A protein surface that mixes greasy side chains with polar and charged ones poses a problem: a binder must cover the nonpolar parts while replacing the hydrogen bonds that the polar parts make with water. Here the surface belongs to cytidine deaminase from a Nitrospirota bacterium, and the binder is a nanobody. All structures and binding effects below are computed predictions, not measurements.

Target sequence: MSELLVLIKAAQEALGFSQPRYSNFSVGVAVQTESGRVYKGSNFENPSLMMSLCAEKVAILKALSEVKEDIKKILILSQEDEYCYPCGSCRQFIYEFCPQAEIYLYSSKGIKKYTIEELLPHAFKR

Starting nanobody: DVQLQASGGGSVQAGGSLRLSCVASQNIFEFSFTGWYRQVPGSQRERVALIRFDGTTDAGSVEGRFTISRDNAKNSIYLQMNNLKPEDSAVYYCRALLVEEYWGQGTQVTVSS

Predicted structure:
């Protein structure tokens, strides 16, 4: 069974916990560390949309709060036909904390693979 | 490594019904985007039904005449086709998408007027 199957199943489980109170668009994310540990995240929406938490940030922060390992894979599951690309804020977040990660987008149309450099070619840097 | 076997096609008069089946060699449908597609010679495959891992469904362009369902205990999905029309004549394929994309071999449906 491929490492991606493990991530797909984890993202499916995470999707069931999403709280998309305003958009009604559920997202599930799974991240995998160097050692193979998997962390899950789902989106949580706030009336002030700036305070909403993306599934990507939830999954990444859970991993980084528990282990000191690089995140190697990020899988983002969309329940729709269209892929759920990370928003600009999440792309910048991934650039900062997971720059080496393979980013998989998964929907009924298939799997697409990206690097963060492909998604954010001129990232904000200090 | 995963094989999908489609069956249940045949000839039927317009207005009739058919039930297609697709069995997988492994338990794959529970975790997949799964659908039925059809193709006439010279055209691209057209999705006629989708069932997601959570059981939610989309009917394709067939205006509610087709219903997809899944039986995880039998590693099977089904397409119930009602009120068939001659334009529904095609080869019908099942598809499962998990990590990789798997297609059944197809089953012919022929609807006569």
């Amino acid at each position: 069974m491929s490492e991606l199957l493990v991530l797909i199943k984890a993202a499916q489980e995470a999707l069931g916990f999403s709280q998309p109170r305003y958009s009604n668009f559920s997202v599930g994310v799974a991240v995998q560390t160097e050692s193979g540990r998997v962390y899950k995240g789902s989106n949580f929406e706030n009336p002030s949309l700036m305070m909403s938490l993306c599934a990507e940030k939830v999954a990444i922060l859970k991993a980084l709060s528990e282990v000191k390992e690089d995140i190697k894979k990020i899988l983002i599951l969309s329940q729709e036909d269209e892929y759920c690309y990370p928003c600009g804020s999440c792309r910048q977040f991934i650039y900062e904390f997971c720059p080496q990660a393979e980013i998989y987008l998964y929907s009924s149309k298939g799997i697409k693979k990206y690097t963060i450099e492909e998604l954010l070619p001129h990232a904000f840097k200090r | 490594d995963v094989q999908l076997q489609a069956s249940g096609g045949g000839s039927v008069q317009a207005g009739g019904s058919l039930r297609l089946s697709c069995v997988a060699s492994q338990n794959i449908f529970e975790f997949s985007f799964t659908g039925w597609y059809r193709q006439v010679p010279g055209s691209q495959r057209e999705r006629v039904a989708l069932i997601r891992f959570d059981g939610t469904t989309d009917a394709g362009s067939v205006e509610g005449r087709f219903t997809i369902s899944r039986d995880n205990a039998k590693n099977s999905i089904y397409l119930q086709m009602n009120n068939l029309k001659p334009e529904d004549s095609a080869v019908y394929y099942c598809r499962a998408l998990l990590v990789e994309e798997y297609w059944g071999q197809g089953t012919q449906v022929t609807v006569s007027s």

Residues are numbered sequentially along each chain, not by an antibody convention. On the target, the site spans helical residues L5, I8, K9, Q12 and L15, strand residues including L77, Y106, G110 and I111, and loop residues including D81 and S108. The starting design is the initial running best.

The first candidate is F53->I, in the binder's CDR2, where phenylalanine rests against target Q12 and L77. Prediction places it about level with the running best, which stays. Isoleucine contacts Q12 and Y106, and its backbone hydrogen-bonds to Q12 and Q79. Binder F31 and L98 lose backbone hydrogen bonds, so gains and losses may cancel.

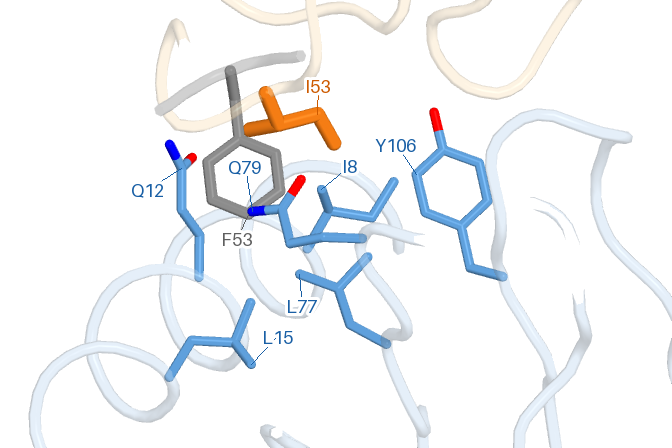
F53->I near target Q12, L77, Q79 and Y106, with the old side chain gray, the new one orange and target residues blue. The close-ups each come from a single predicted structure, whose polar contacts are dashed; the text counts only contacts that most of the models share.

Next is D54->S, at a CDR2 aspartate that only grazes target Q79. In this variant, the predicted interaction is greatly weakened. No reliable bound arrangement emerges, and the loss of so slight a contact does not explain why.

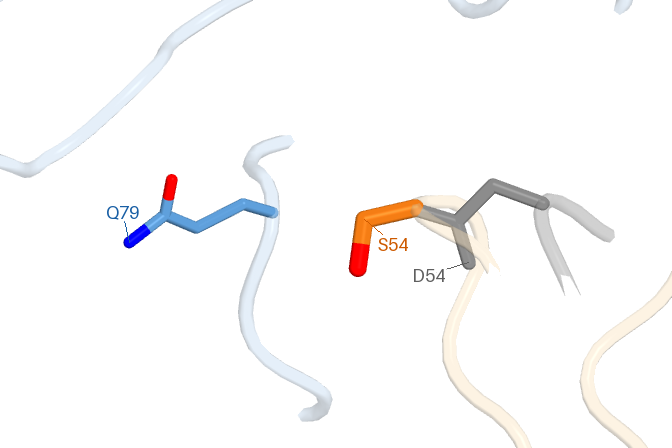
D54->S beside target Q79.

L50->P replaces a CDR2 leucine that lies against target S108. The binder bearing it is predicted to stick far worse than the running best. The model cannot place it convincingly. Proline restricts the backbone and lacks an amide hydrogen, so it may distort the strand leading into the loop.

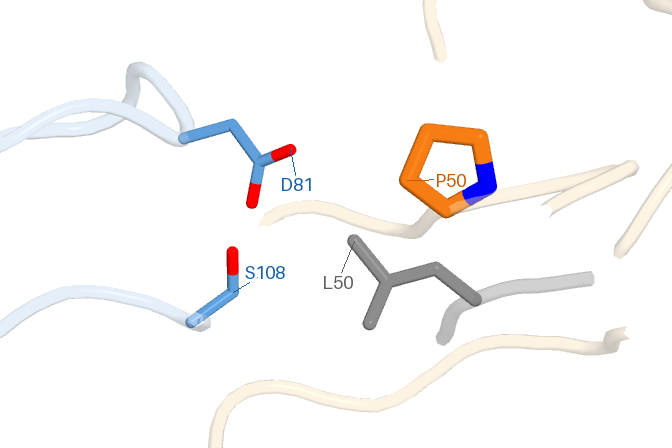
L50->P with target D81 and S108.

R52->Y exchanges a CDR2 arginine that hydrogen-bonds to the backbone of target Q79. With tyrosine, the binder is expected to bind much less avidly. No dependable complex appears. A rigid, neutral ring may be a poor substitute for a flexible cation near the target's acidic E80 and D81.

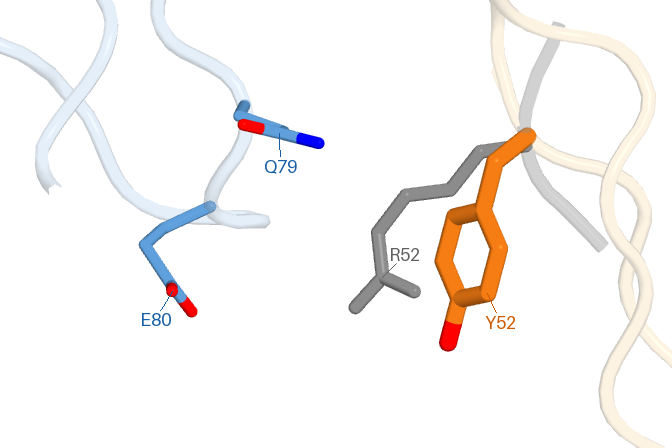
R52->Y near target Q79 and E80.

L97->V shortens a CDR3 leucine that contacts target Y106, S108 and G110 and makes a backbone hydrogen bond to Y106. Predicted affinity increases, and this becomes the running best. Valine keeps that bond and the S108 contact, while binder F31 gains a backbone bond to Y106 and F53 moves from target L77 to L15. The benefit may lie in how the neighboring loops settle.

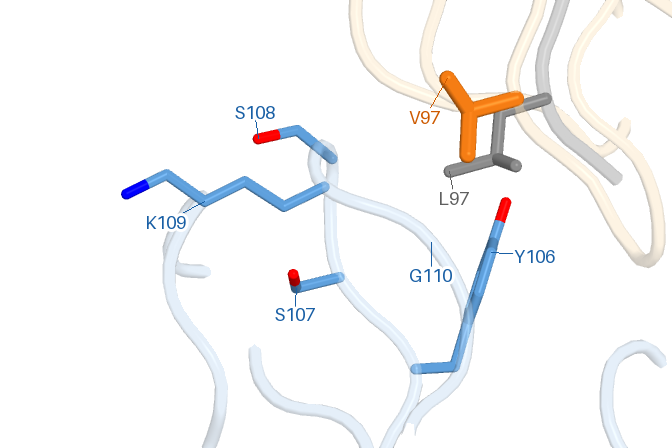
L97->V against target residues Y106 through G110.

The next candidate pairs S32->N, at a CDR1 serine that brushes target Y106, with V97->F, at the valine touching target Y106 and S108. Prediction puts the pair far below the running best. It has no trustworthy binding geometry. Both side chains grow, but their effects cannot be separated here.

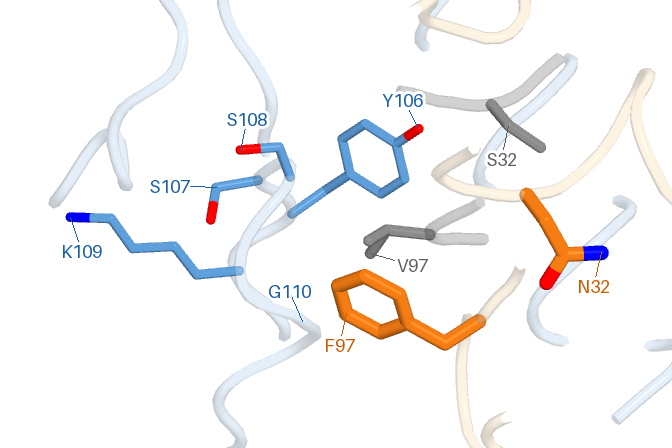
V97->F and S32->N with target residues Y106 through G110.

S32->N is then tested alone, again replacing the light contact with target Y106. The computed interaction is much weaker. No credible complex forms, so this substitution is sufficient for a large loss. The longer amide may not fit where the small hydroxyl sits.

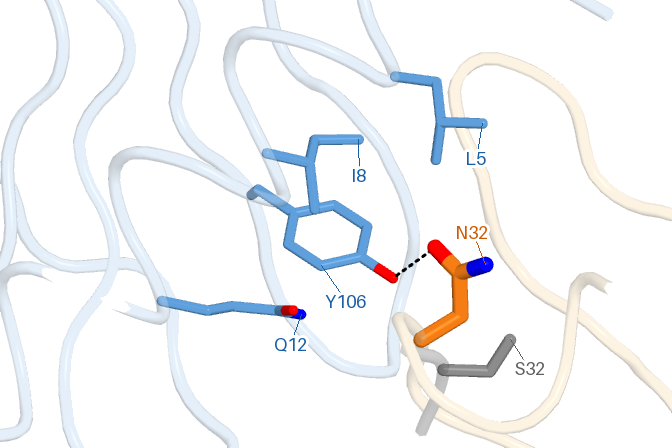
S32->N among target L5, I8, Q12 and Y106.

D54->T changes an aspartate that now has no consistent target contact. The binder bearing it is predicted to stick better, and becomes the running best, carrying V97 and T54. Threonine only skims target L15, but binder F53 regains L77, and F33 gains contact with D81 and a backbone bond to Y106. Since serine fared badly in the starting design, charge removal is an unconvincing explanation by itself; threonine's branched shape may help position the loop.

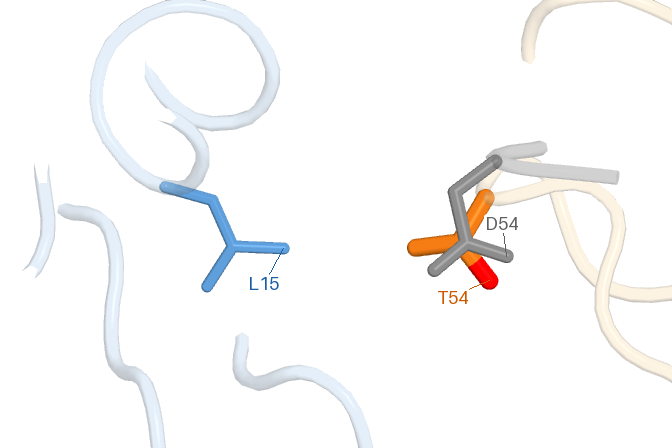
D54->T beside target L15.

S32->N and V97->F are now combined on the T54 background, where serine still grazes target Y106 and valine touches Y106 and S108. With both, the binder is expected to bind far less avidly. Its placement is again uncertain, so T54 does not make room for this pair.

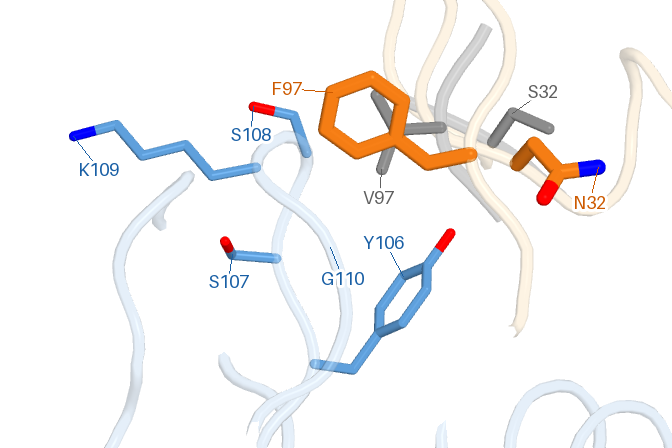
V97->F and S32->N near target residues Y106 through G110.

V97->F alone replaces the valine that lies on target S108 and bonds through its backbone to Y106. Predicted affinity falls sharply. The model finds no convincing complex, perhaps because the loops, as arranged in this design, cannot accommodate the ring.

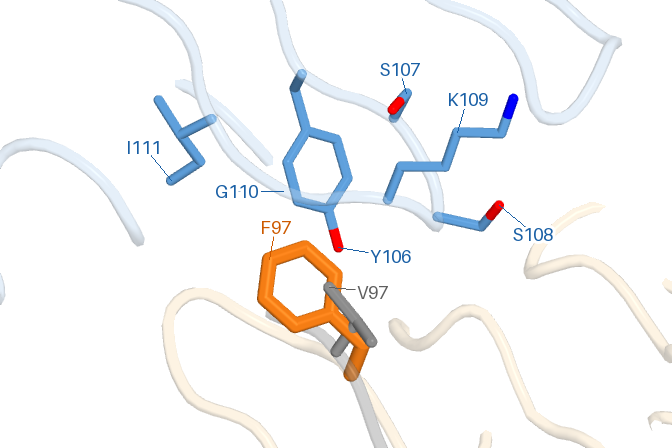
V97->F with target residues Y106 through I111.

Another candidate joins V97->F, at that same valine, to F29->S, at a CDR1 phenylalanine with no lasting target contact. Prediction places it above the running best, and both substitutions are carried forward. F97 loses the backbone bond but spreads over target Y106, G110 and I111. S29 still makes no steady contact, yet the contacts of CDR1 reorganize: binder F31 lets go, E30 forms a backbone bond to target K9, and S32 hydrogen-bonds to Q12 and Y106.

F29->S is the only difference from the preceding candidate, so it evidently makes the ring at 97 acceptable, possibly by letting CDR1 reshape. Its effect without F97 is untested.

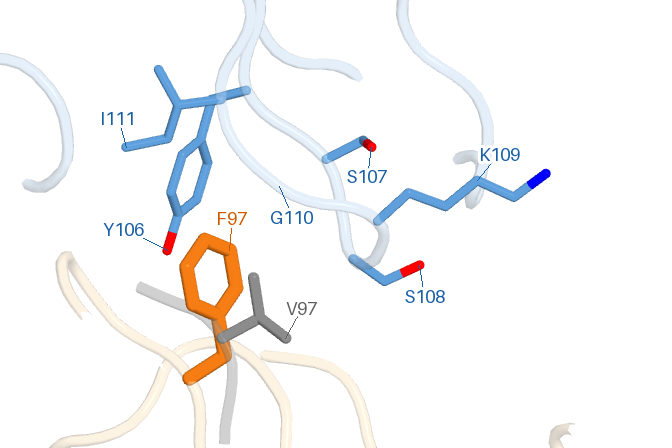
V97->F against target Y106, G110, I111 and their neighbors.

F33->E replaces a CDR1 ring that covers target Y106, S107 and S108. In this variant, the modelled interaction is severely weakened. No reliable arrangement remains. Glutamate probably sacrifices a broad packing surface while bringing a charge that is costly to bury.

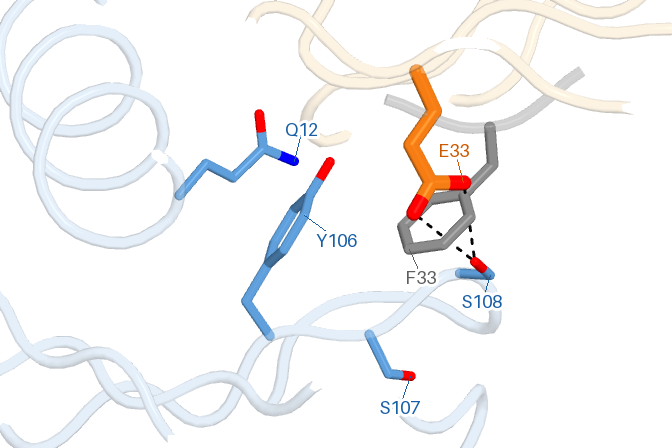
F33->E with target Q12, Y106, S107 and S108.

V99->G removes a CDR3 side chain that leans on target L5. The binder bearing it is predicted to stick far worse. Its position on the target is unresolved. Glycine offers L5 no side chain to pack against and may also loosen the loop.

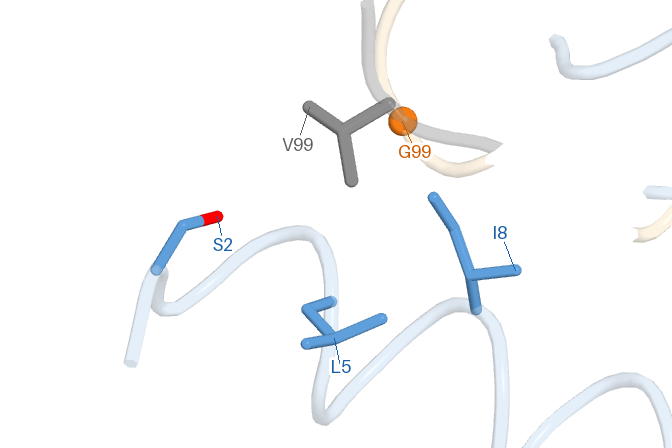
V99->G laid onto the earlier design's pose, near target S2, L5 and I8.

F33->I puts a branched hydrocarbon in place of the ring over target Y106, S107 and S108. With it, the binder is expected to bind much less avidly. Isoleucine retains only S108, and binder F97 loses target I111. Together with the glutamate result, this suggests that position 33 needs the ring's breadth as well as its nonpolar character.

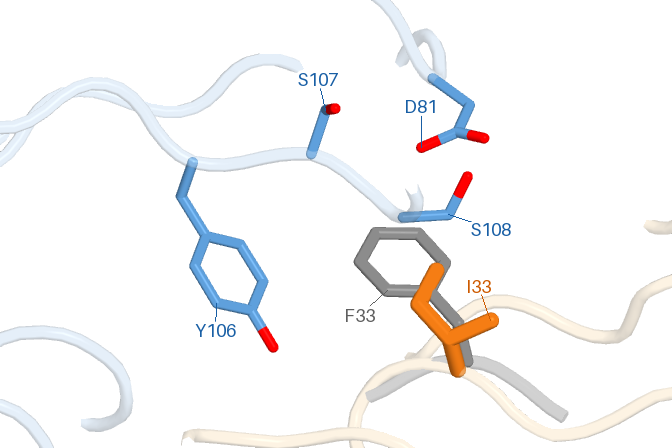
F33->I among target D81, Y106, S107 and S108.

V99->I adds one carbon to the valine touching target L5. Predicted affinity stays about the same, and the running best keeps valine. Isoleucine reaches I8 as well as L5, but valine apparently supplies enough nonpolar contact already.

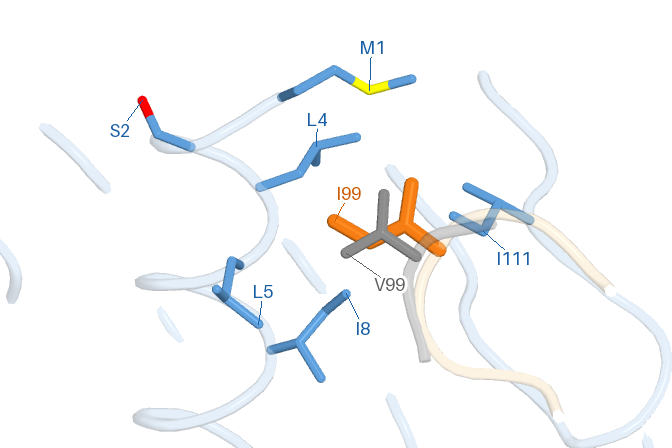
V99->I near target L4, L5, I8 and I111.

S32->Q and V99->W together replace the serine bonded to target Q12 and Y106 and the valine on target L5. Prediction puts this candidate far below the running best. Tryptophan contacts L4, L5, I8 and I111, while glutamine keeps the Q12 bond and trades the Y106 bond for one to the S78 backbone. The whole binder shifts, and its F33 leaves Y106 and S107. Added bulk may displace these central contacts, although neither substitution can be blamed individually.

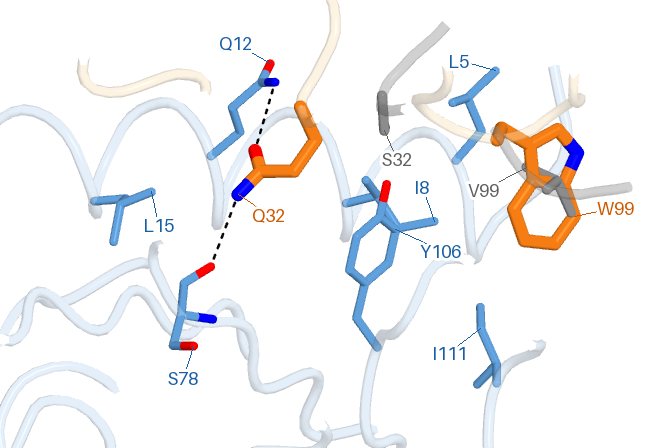
V99->W and S32->Q with target L5, I8, Q12, S78, Y106 and I111.

F53->L changes the CDR2 ring that now rests on target Q12. The computed interaction is greatly weakened. Leucine touches Q12, L15 and L77, but binder F97 loses I111 and contacts S108. That slippage may matter, though the contacts do not fully explain the loss, and isoleucine at 53 was tolerated in the starting design.

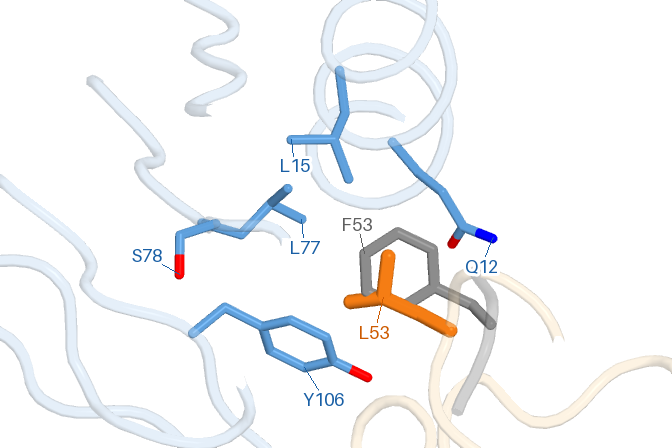
F53->L among target Q12, L15, L77, S78 and Y106.

The best design overall carries F29->S, D54->T and L97->F, the last reached by way of valine. It is predicted to bind far better than the starting nanobody, with a confidently modelled interface.

Final sequence: DVQLQASGGGSVQAGGSLRLSCVASQNISEFSFTGWYRQVPGSQRERVALIRFTGTTDAGSVEGRFTISRDNAKNSIYLQMNNLKPEDSAVYYCRAFLVEEYWGQGTQVTVSS

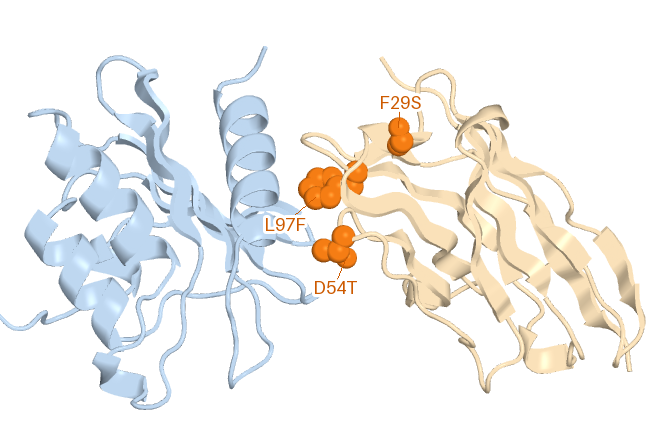
The final complex, with the target pale blue, the binder pale orange and side chains that differ from the start as orange spheres.

The predictions favor a binder built around target Y106. Binder F33 covers it along with S107 and S108, F97 covers it along with G110 and I111, and the L98 backbone hydrogen-bonds to it. The ring at 97 is favored only in company with S29. A small hydroxyl at 32 bridges target Q12 and Y106, while L98 and valine or isoleucine at 99 supply nonpolar contact with target L5. In CDR2, the favored residues are phenylalanine at 53, against target Q12, and threonine at 54. Binder R47 and R52 form salt bridges with target D81, and R95 bonds to the S108 backbone.

The predictions disfavor longer amides at 32, glutamate or isoleucine at 33, proline at 50, tyrosine at 52, leucine at 53, serine at 54 and glycine at 99. Extra contacts at one position are a poor guide, because they can come at the expense of packing around target Y106 and I111.